Substitutions in a nanobody designed against FleQ

The target was the putative transcriptional regulator FleQ from Gammaproteobacteria.

Target sequence: MDHFQDNADAPQALPPEGVNLKEMLADLEVNMISQALEAQGGIVARAADMLGMRRTTLVEKMRKYNLQR

Starting nanobody, numbered sequentially rather than by an antibody scheme: QVQLQESGGGLVQPGGSLRLSCAASGRTDSIRSASWFRQAPGKEREFVAVALYADGSTFYADSVQGRFTVSRDDAKNTVYLQMNSLKPEDTAVYYCAINSLLSSDTYITYWGQGTQVTVSA

Here is the predicted structure of the unmutated complex.
């Protein structure tokens, strides 16, 4: 195990070799947007509520990542 | 393009364990994350676990935290879900989902066909 804690807590530790933070955050955000869209049947307003953001913000992020299904 | 094949589902008693596999083929070098979702009859598909490829971070739904572990075998292009301490409410079809980066600003999601997990006495 590369971290002090097992997977019981949210992972917070940086790997010793480092990470591309921009890529990691983008990949996480895309994944979370995908989760919300699946949970809400693709209804953007409801997915945005689930993600704690305004609908217009989610639309901007979907365009930013050019999400393809 | 990425093709996904899940396996490892089945019937198990409460308290038991199963390991699901998601074998990826095709353009596997573009994969940015691998996730597990599940869908019980009459319910919406819900997130279970994800592995991010950039830093190896993993995240879990609250309902499975501490019982399920996602892991990768990069030599086999396979993602696993180890499920321990299984409960009847874990009964569902489990899906593998891959987020891939096709170009500098385009993400696409690929889905497997699913594998049934049934937890009953």
């Amino acid at each position: 195990m590369d971290h002090f804690q097992d997977n019981a807590d949210a992972p917070q530790a940086l790997p010793p070799e480092g990470v591309n933070l921009k890529e990691m955050l983008a990949d996480l955000e895309v994944n979370m947007i995908s989760q919300a869209l699946e949970a809400q049947g693709g209804i953007v307003a409801r997915a945005a509520d689930m993600l704690g953001m305004r609908r217009t913000t989610l639309v901007e992020k979907m365009r930013k990542y050019n999400l393809q299904r | 393009q990425v093709q996904l094949q899940e396996s490892g589902g089945g019937l198990v008693q409460p308290g038991g364990s199963l390991r699901l596999s998601c074998a990826a083929s095709g353009r596997t070098d573009s994969i940015r994350s691998a996730s597990w979702f599940r869908q019980a009859p009459g319910k919406e598909r819900e997130f279970v676990a994800v592995a991010l490829y950039a830093d190896g971070s993993t995240f879990y739904a609250d309902s499975v935290q501490g019982r399920f572990t996602v892991s990768r075998d990069d030599a086999k292009n396979t993602v696993y879900l180890q499920m321990n301490s299984l409960k009847p409410e874990d009964t569902a079809v489990y899906y593998c989902a891959i987020n891939s980066l096709l170009s500098s600003d385009t993400y696409i999601t690929y889905w497997g066909q699913g594998t049934q997990v049934t937890v009953s006495a």

All structures and outcomes described here came from computation, and none was measured in the laboratory.

Trial 1 changed R to Y at position 32, in CDR1, and the variant was predicted to bind far more weakly than the starting design, which served as the reference. The binder's R32 had formed salt bridges with E23 and D27 on a target helix. With tyrosine, the nanobody could not be placed reliably, probably because a neutral ring cannot replace a positive charge beside these acidic residues.

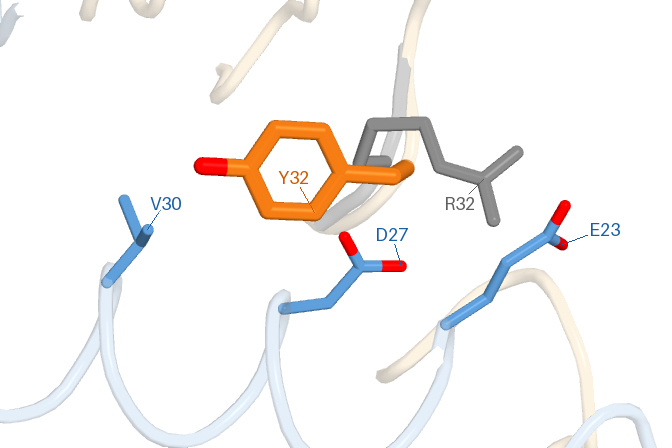
R to Y at position 32, overlaid on the reference pose, with the old side chain gray, the new one orange, and target E23, D27 and V30 blue. Dashes in these pictures mark polar contacts in a single prediction; some don't hold up in repeat predictions, and the text doesn't count them.

Trial 2, L to H at position 52 in CDR2, gave a much poorer predicted binder. L52 had rested against the target's L28, a pairing of hydrophobic side chains, and the variant had no dependable docked structure. Histidine is flatter, stiffer and more polar than leucine, and may have fitted that surface badly.

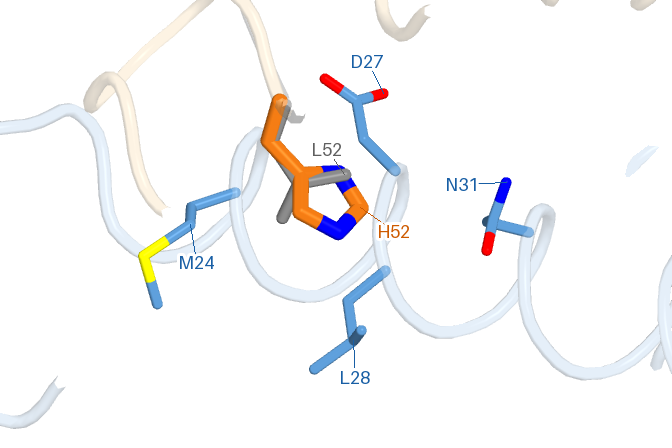
L to H at position 52, overlaid on the reference pose near target M24, D27, L28 and N31.

Trial 3 combined R to F at position 32, D to S at position 55 and Y to S at position 107. The variant was predicted to bind far more weakly. Besides removing the charge of R32, it altered the CDR2 residue touching target M24 and stripped away the CDR3 tyrosine that had hydrogen-bonded to target D27 and lain against V30 and Y65. No reliable complex emerged, and the loss could not be assigned to any one substitution.

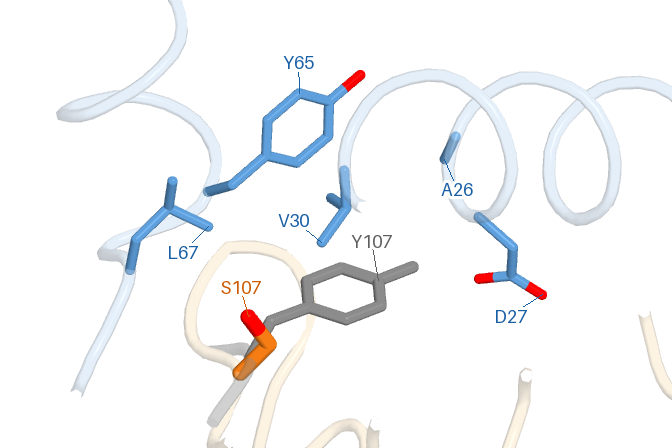
Y to S at position 107, overlaid on the reference pose near target D27, V30 and Y65.

In trial 4, S to P at position 33 in CDR1 made a far poorer predicted binder. The serine had only grazed the target's N31, so its contacts did not explain why the docking became uncertain. Proline restricts the backbone and lacks an amide hydrogen, which may have disturbed the loop carrying the binder's R32.

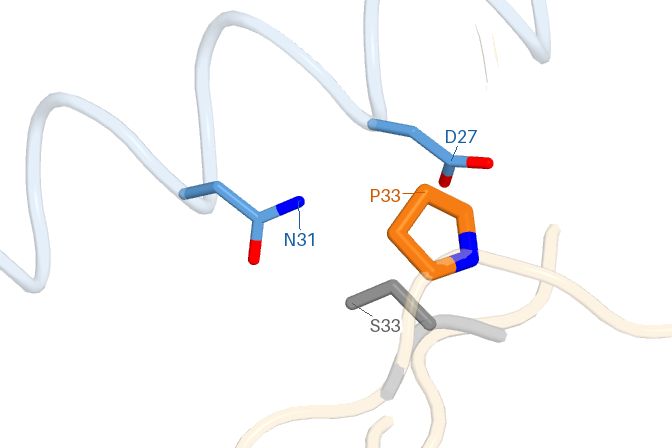
S to P at position 33, beside target D27 and N31.

Trial 5 changed A to P at position 54 in CDR2, and the nanobody was predicted to bind more weakly. The alanine had touched the target's M24, whereas the variant's placement was uncertain. Both residues are nonpolar, so proline's constraint on the loop seemed the likelier cause.

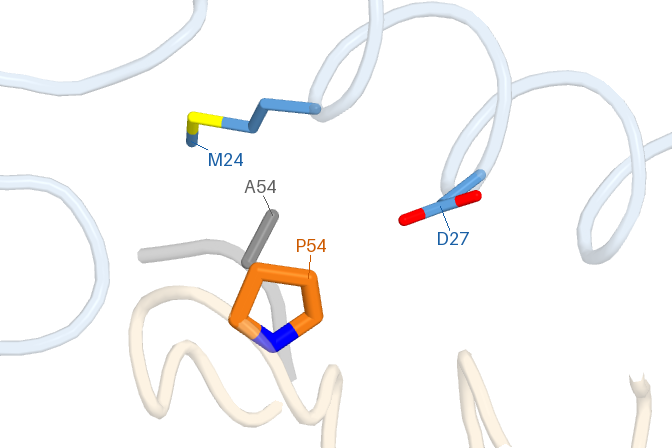
A to P at position 54, beside target M24 and D27.

Trial 6 brought together A to L at position 54, T to G at position 106 and I to P at position 108, yielding a much poorer predicted binder. In the reference, A54 had met target M24, while in CDR3 T106 had hydrogen-bonded to target N66 and both T106 and I108 had leaned on target Q68. The variant gave no trustworthy pose. Glycine and proline might have disrupted the backbone pairing between CDR3 and the target's tail, though this trial did not separate the substitutions.

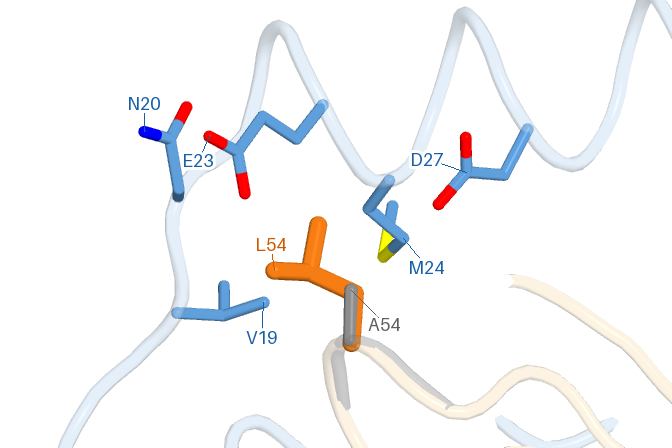
A to L at position 54, overlaid on the reference pose near target E23, M24 and D27.

Trial 7 changed S to G at position 35, T to P at position 106 and Y to W at position 107. This design was predicted to bind much more weakly and had no convincing docked arrangement. The replaced binder residues had hydrogen-bonded to the target's N31, N66 and D27, respectively. Lost hydroxyl groups, a stiffened CDR3 or the bulk of tryptophan could each have contributed.

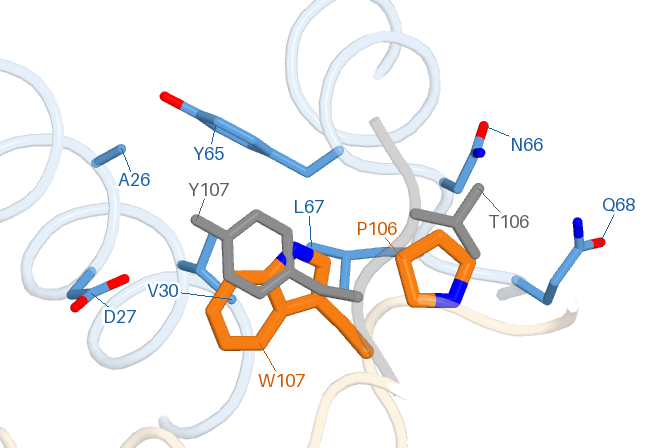
Y to W at position 107 and T to P at position 106, with target D27, V30, Y65, N66 and Q68.

Trial 8 made T to G at position 106 alone and produced a poorer predicted binder. Glycine removed the side chain that had met the target's N66 and Q68, and the complex could no longer be modelled with confidence. Lost packing and a floppier CDR3 were both plausible reasons.

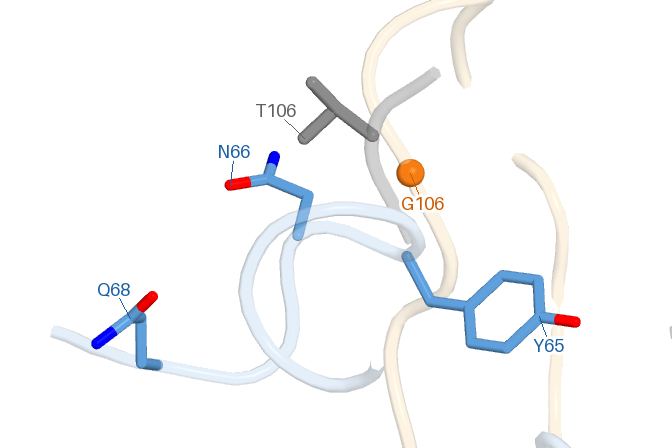
T to G at position 106, beside target Y65, N66 and Q68.

With L to F at position 52, trial 9 gave a variant predicted to bind far more weakly. Phenylalanine kept the hydrophobic character that had suited the target's L28, yet no reliable pose resulted. Together with the histidine result, this suggested that shape mattered here, and that a rigid ring did not fit where a branched leucine did.

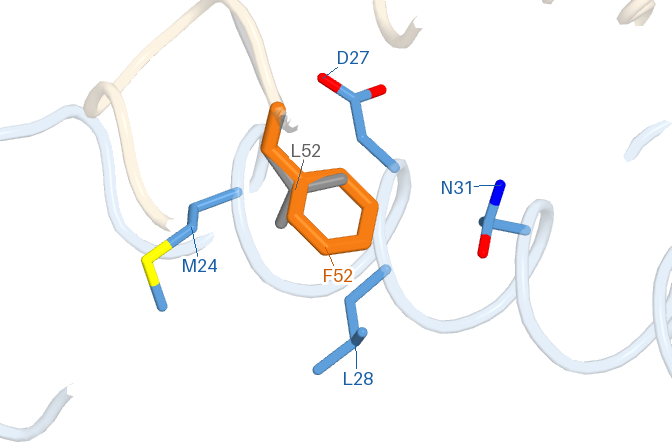
L to F at position 52, overlaid on the reference pose near target M24, D27, L28 and N31.

Trial 10 combined A to F at position 54, D to T at position 55 and Y to F at position 107, and the result was a much poorer predicted binder. Its placement was unresolved. Position 107 kept a ring but lost the hydroxyl suited to target D27, while the CDR2 residues facing target M24 changed shape. Either could have mattered.

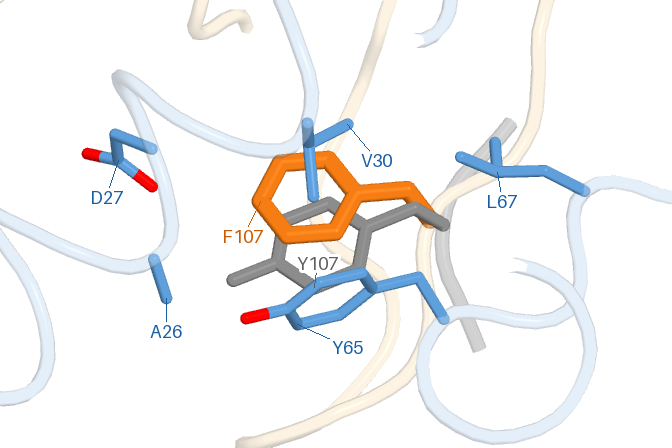
Y to F at position 107, among target A26, D27, V30, Y65 and L67.

Trial 11 changed L to Y at position 52, D to N at position 105 and Y to F at position 107. The nanobody was predicted to bind far more weakly, again without a dependable pose. D105 in CDR3 had only brushed the target's K64, Y65 and N66. Another ring facing target L28 and the missing hydroxyl near target D27 were likelier causes, but neither was isolated. The starting design remained the reference.

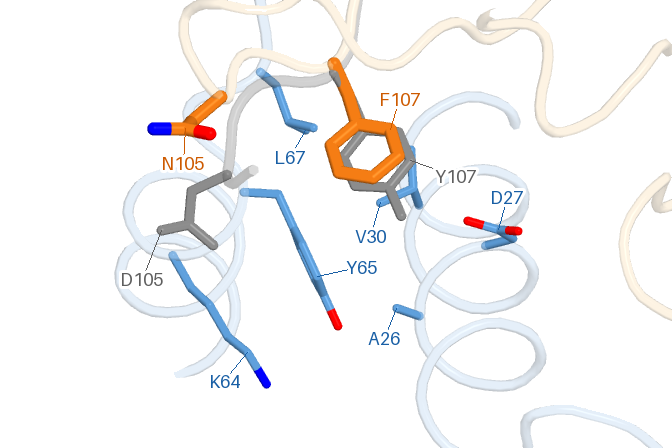
Y to F at position 107 and D to N at position 105, overlaid on the reference pose near target D27, V30, K64 and Y65.

Trial 12, N to I at position 99 in CDR3, gave a better predicted binder. The asparagine had made only glancing contact with the target's V30, N31 and S34, whereas isoleucine packed against V30. Replacing an underused polar group with a branched hydrocarbon probably extended the hydrophobic contact that the binder's Y107 already made there. The design with I99 became the reference.

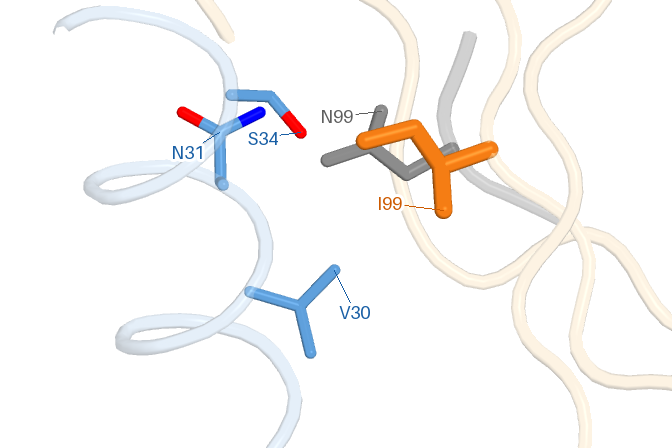
N to I at position 99, beside target V30, N31 and S34.

Trial 13 changed D to Y at position 55, and the variant was predicted to bind about as tightly as the reference. Tyrosine kept the contact with target M24, reached target V19 and hydrogen-bonded to the backbone of target N20. These additions brought no clear benefit, for reasons the contacts did not reveal, and the reference kept D55.

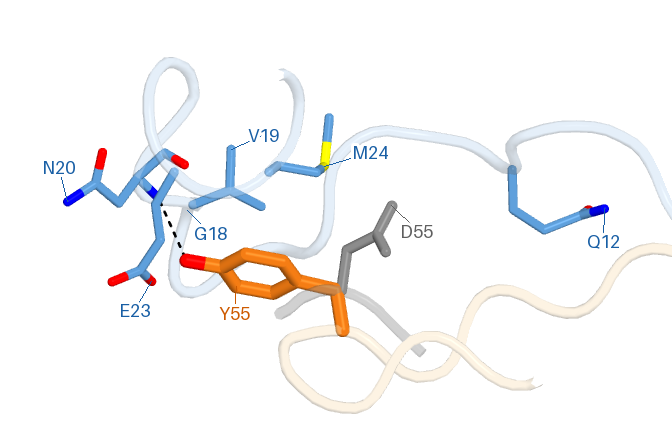
D to Y at position 55, with target V19, N20, E23 and M24.

In trial 14, the design with A to L at position 54 was predicted to bind more tightly. Leucine retained the contact with target M24 and also lay against target E23, probably covering surface that alanine was too short to reach. Elsewhere, the binder's L52 gained contact with target N31 and its D105 with target K64. The binder's V50 stopped packing against N31, and hydrogen bonds from its S35 to N31 and its T106 to N66 were lost. L54 joined I99 in the reference, and its success suggested that the CDR3 substitutions had been the trouble in trial 6.

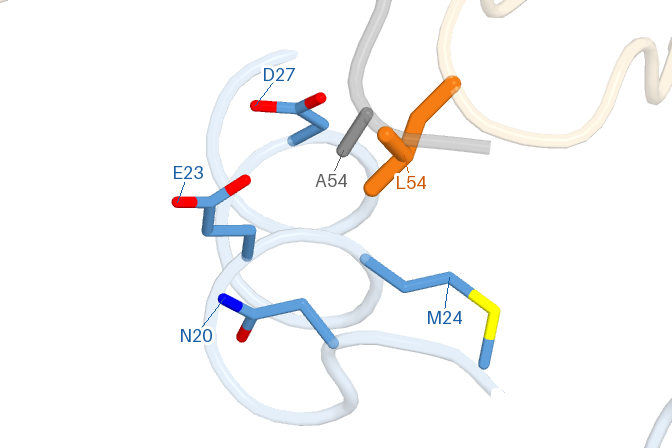
A to L at position 54, with target N20, E23, M24 and D27.

Trial 15 changed S to Q at position 35 in CDR1, making a far poorer predicted binder. In this reference the serine scarcely reached the target's N31, and with glutamine no reliable complex was found. The longer side chain may have been hard to accommodate with the rest of the binder unchanged, but the contacts did not settle this.

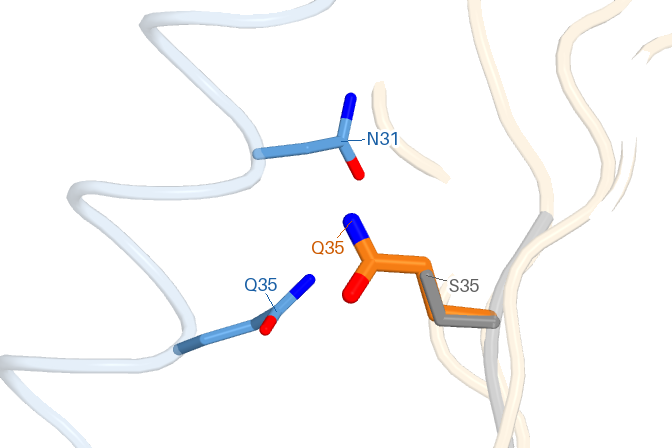
S to Q at position 35, overlaid on the reference pose near the target's N31 and Q35.

Trial 16 combined S to Q at position 35, D to Y at position 55 and D to G at position 105, and the variant was predicted to bind more tightly. The nanobody shifted on the target. Its Q35 now hydrogen-bonded to target N31 and S34, and its Y55 lay against target V19 and M24 while bonding to the N20 backbone. G105 gave up the contact with target K64 and only skimmed target Y65. Beside it, T106 regained its hydrogen bond to target N66 and packed against target Q68, with which Y107 gained a backbone hydrogen bond.

All three substitutions were carried into the reference. Alone, the glutamine had been harmful and the tyrosine neutral, so their effects appeared to depend on context. Glycine may have loosened CDR3 enough to allow a pose with room for glutamine, but it was never tested alone and could not be given the credit.

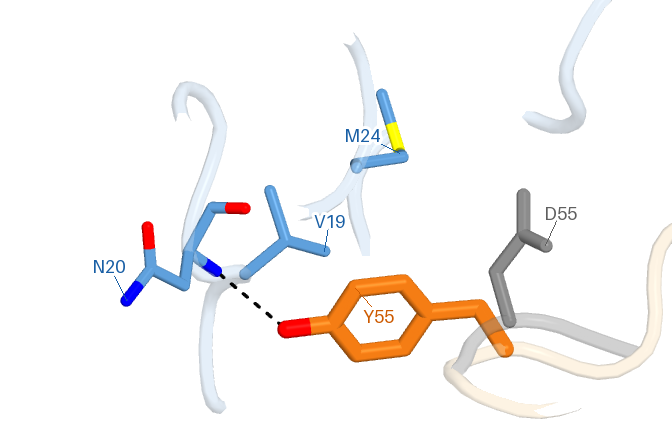
D to Y at position 55, beside target V19, N20 and M24.

Trial 17, Q to L at position 35, gave a poorer predicted binder. Leucine could not make glutamine's hydrogen bonds to target N31 and S34 and only grazed the target's N31 and Q35. The binder's F37 also lost its contact with target Q35. In this pose the site seemed to need a polar partner, and the reference kept its glutamine.

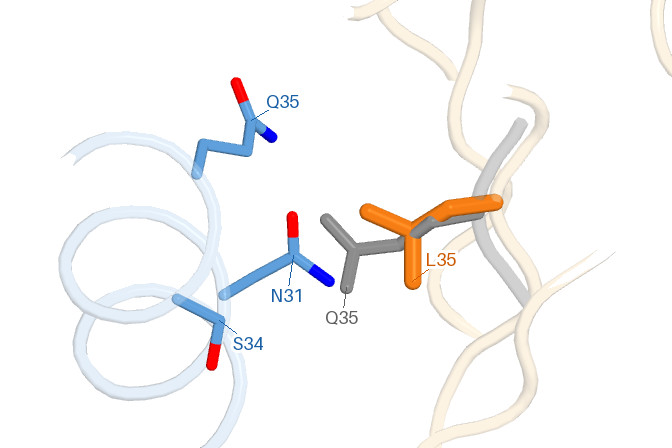
Q to L at position 35 of the binder, with the target's N31, S34 and Q35.

The best design overall came from trial 16 and was predicted to bind far more tightly than the starting nanobody. It differed from the start by carrying Q35, L54, Y55, I99 and G105.

Final sequence: QVQLQESGGGLVQPGGSLRLSCAASGRTDSIRSAQWFRQAPGKEREFVAVALYLYGSTFYADSVQGRFTVSRDDAKNTVYLQMNSLKPEDTAVYYCAIISLLSSGTYITYWGQGTQVTVSA

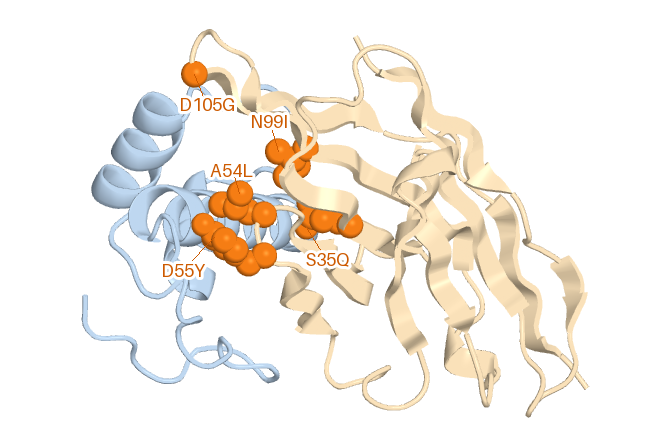
The whole final complex, with the target pale blue, the binder pale orange and the side chains that differ from the start as orange spheres.

Against FleQ, the predictions favored a binder that matched a partly acidic, partly hydrophobic helix. They favored a positive residue at binder position 32 opposite target E23 and D27, and branched aliphatic side chains nearby: leucine at 52 against target L28, leucine at 54 near target E23 and M24, and isoleucine at 99 against target V30. The last two were the gains isolated by single substitutions. A hydrogen-bonding glutamine at 35 suited target N31 and S34, but was favored only in the company of Y55 and G105.

The modelled interface also rested on binder positions 106 to 109 running along the target's tail, with T106 at N66 and backbone hydrogen bonds to Y65 and Q68. The binder's Y107 linked that tail to target D27 and V30, although it was only ever replaced alongside other residues. Framework residues F37, F47 and W111 covered target Q35 and E38 and went untested. The predictions disfavored losing the charge at 32, rings at 52, proline at 33 or 54, glycine at 106 and leucine at 35. They favored keeping those loop backbones and polar anchors intact while adding aliphatic packing where a small or polar residue left the target's surface underused.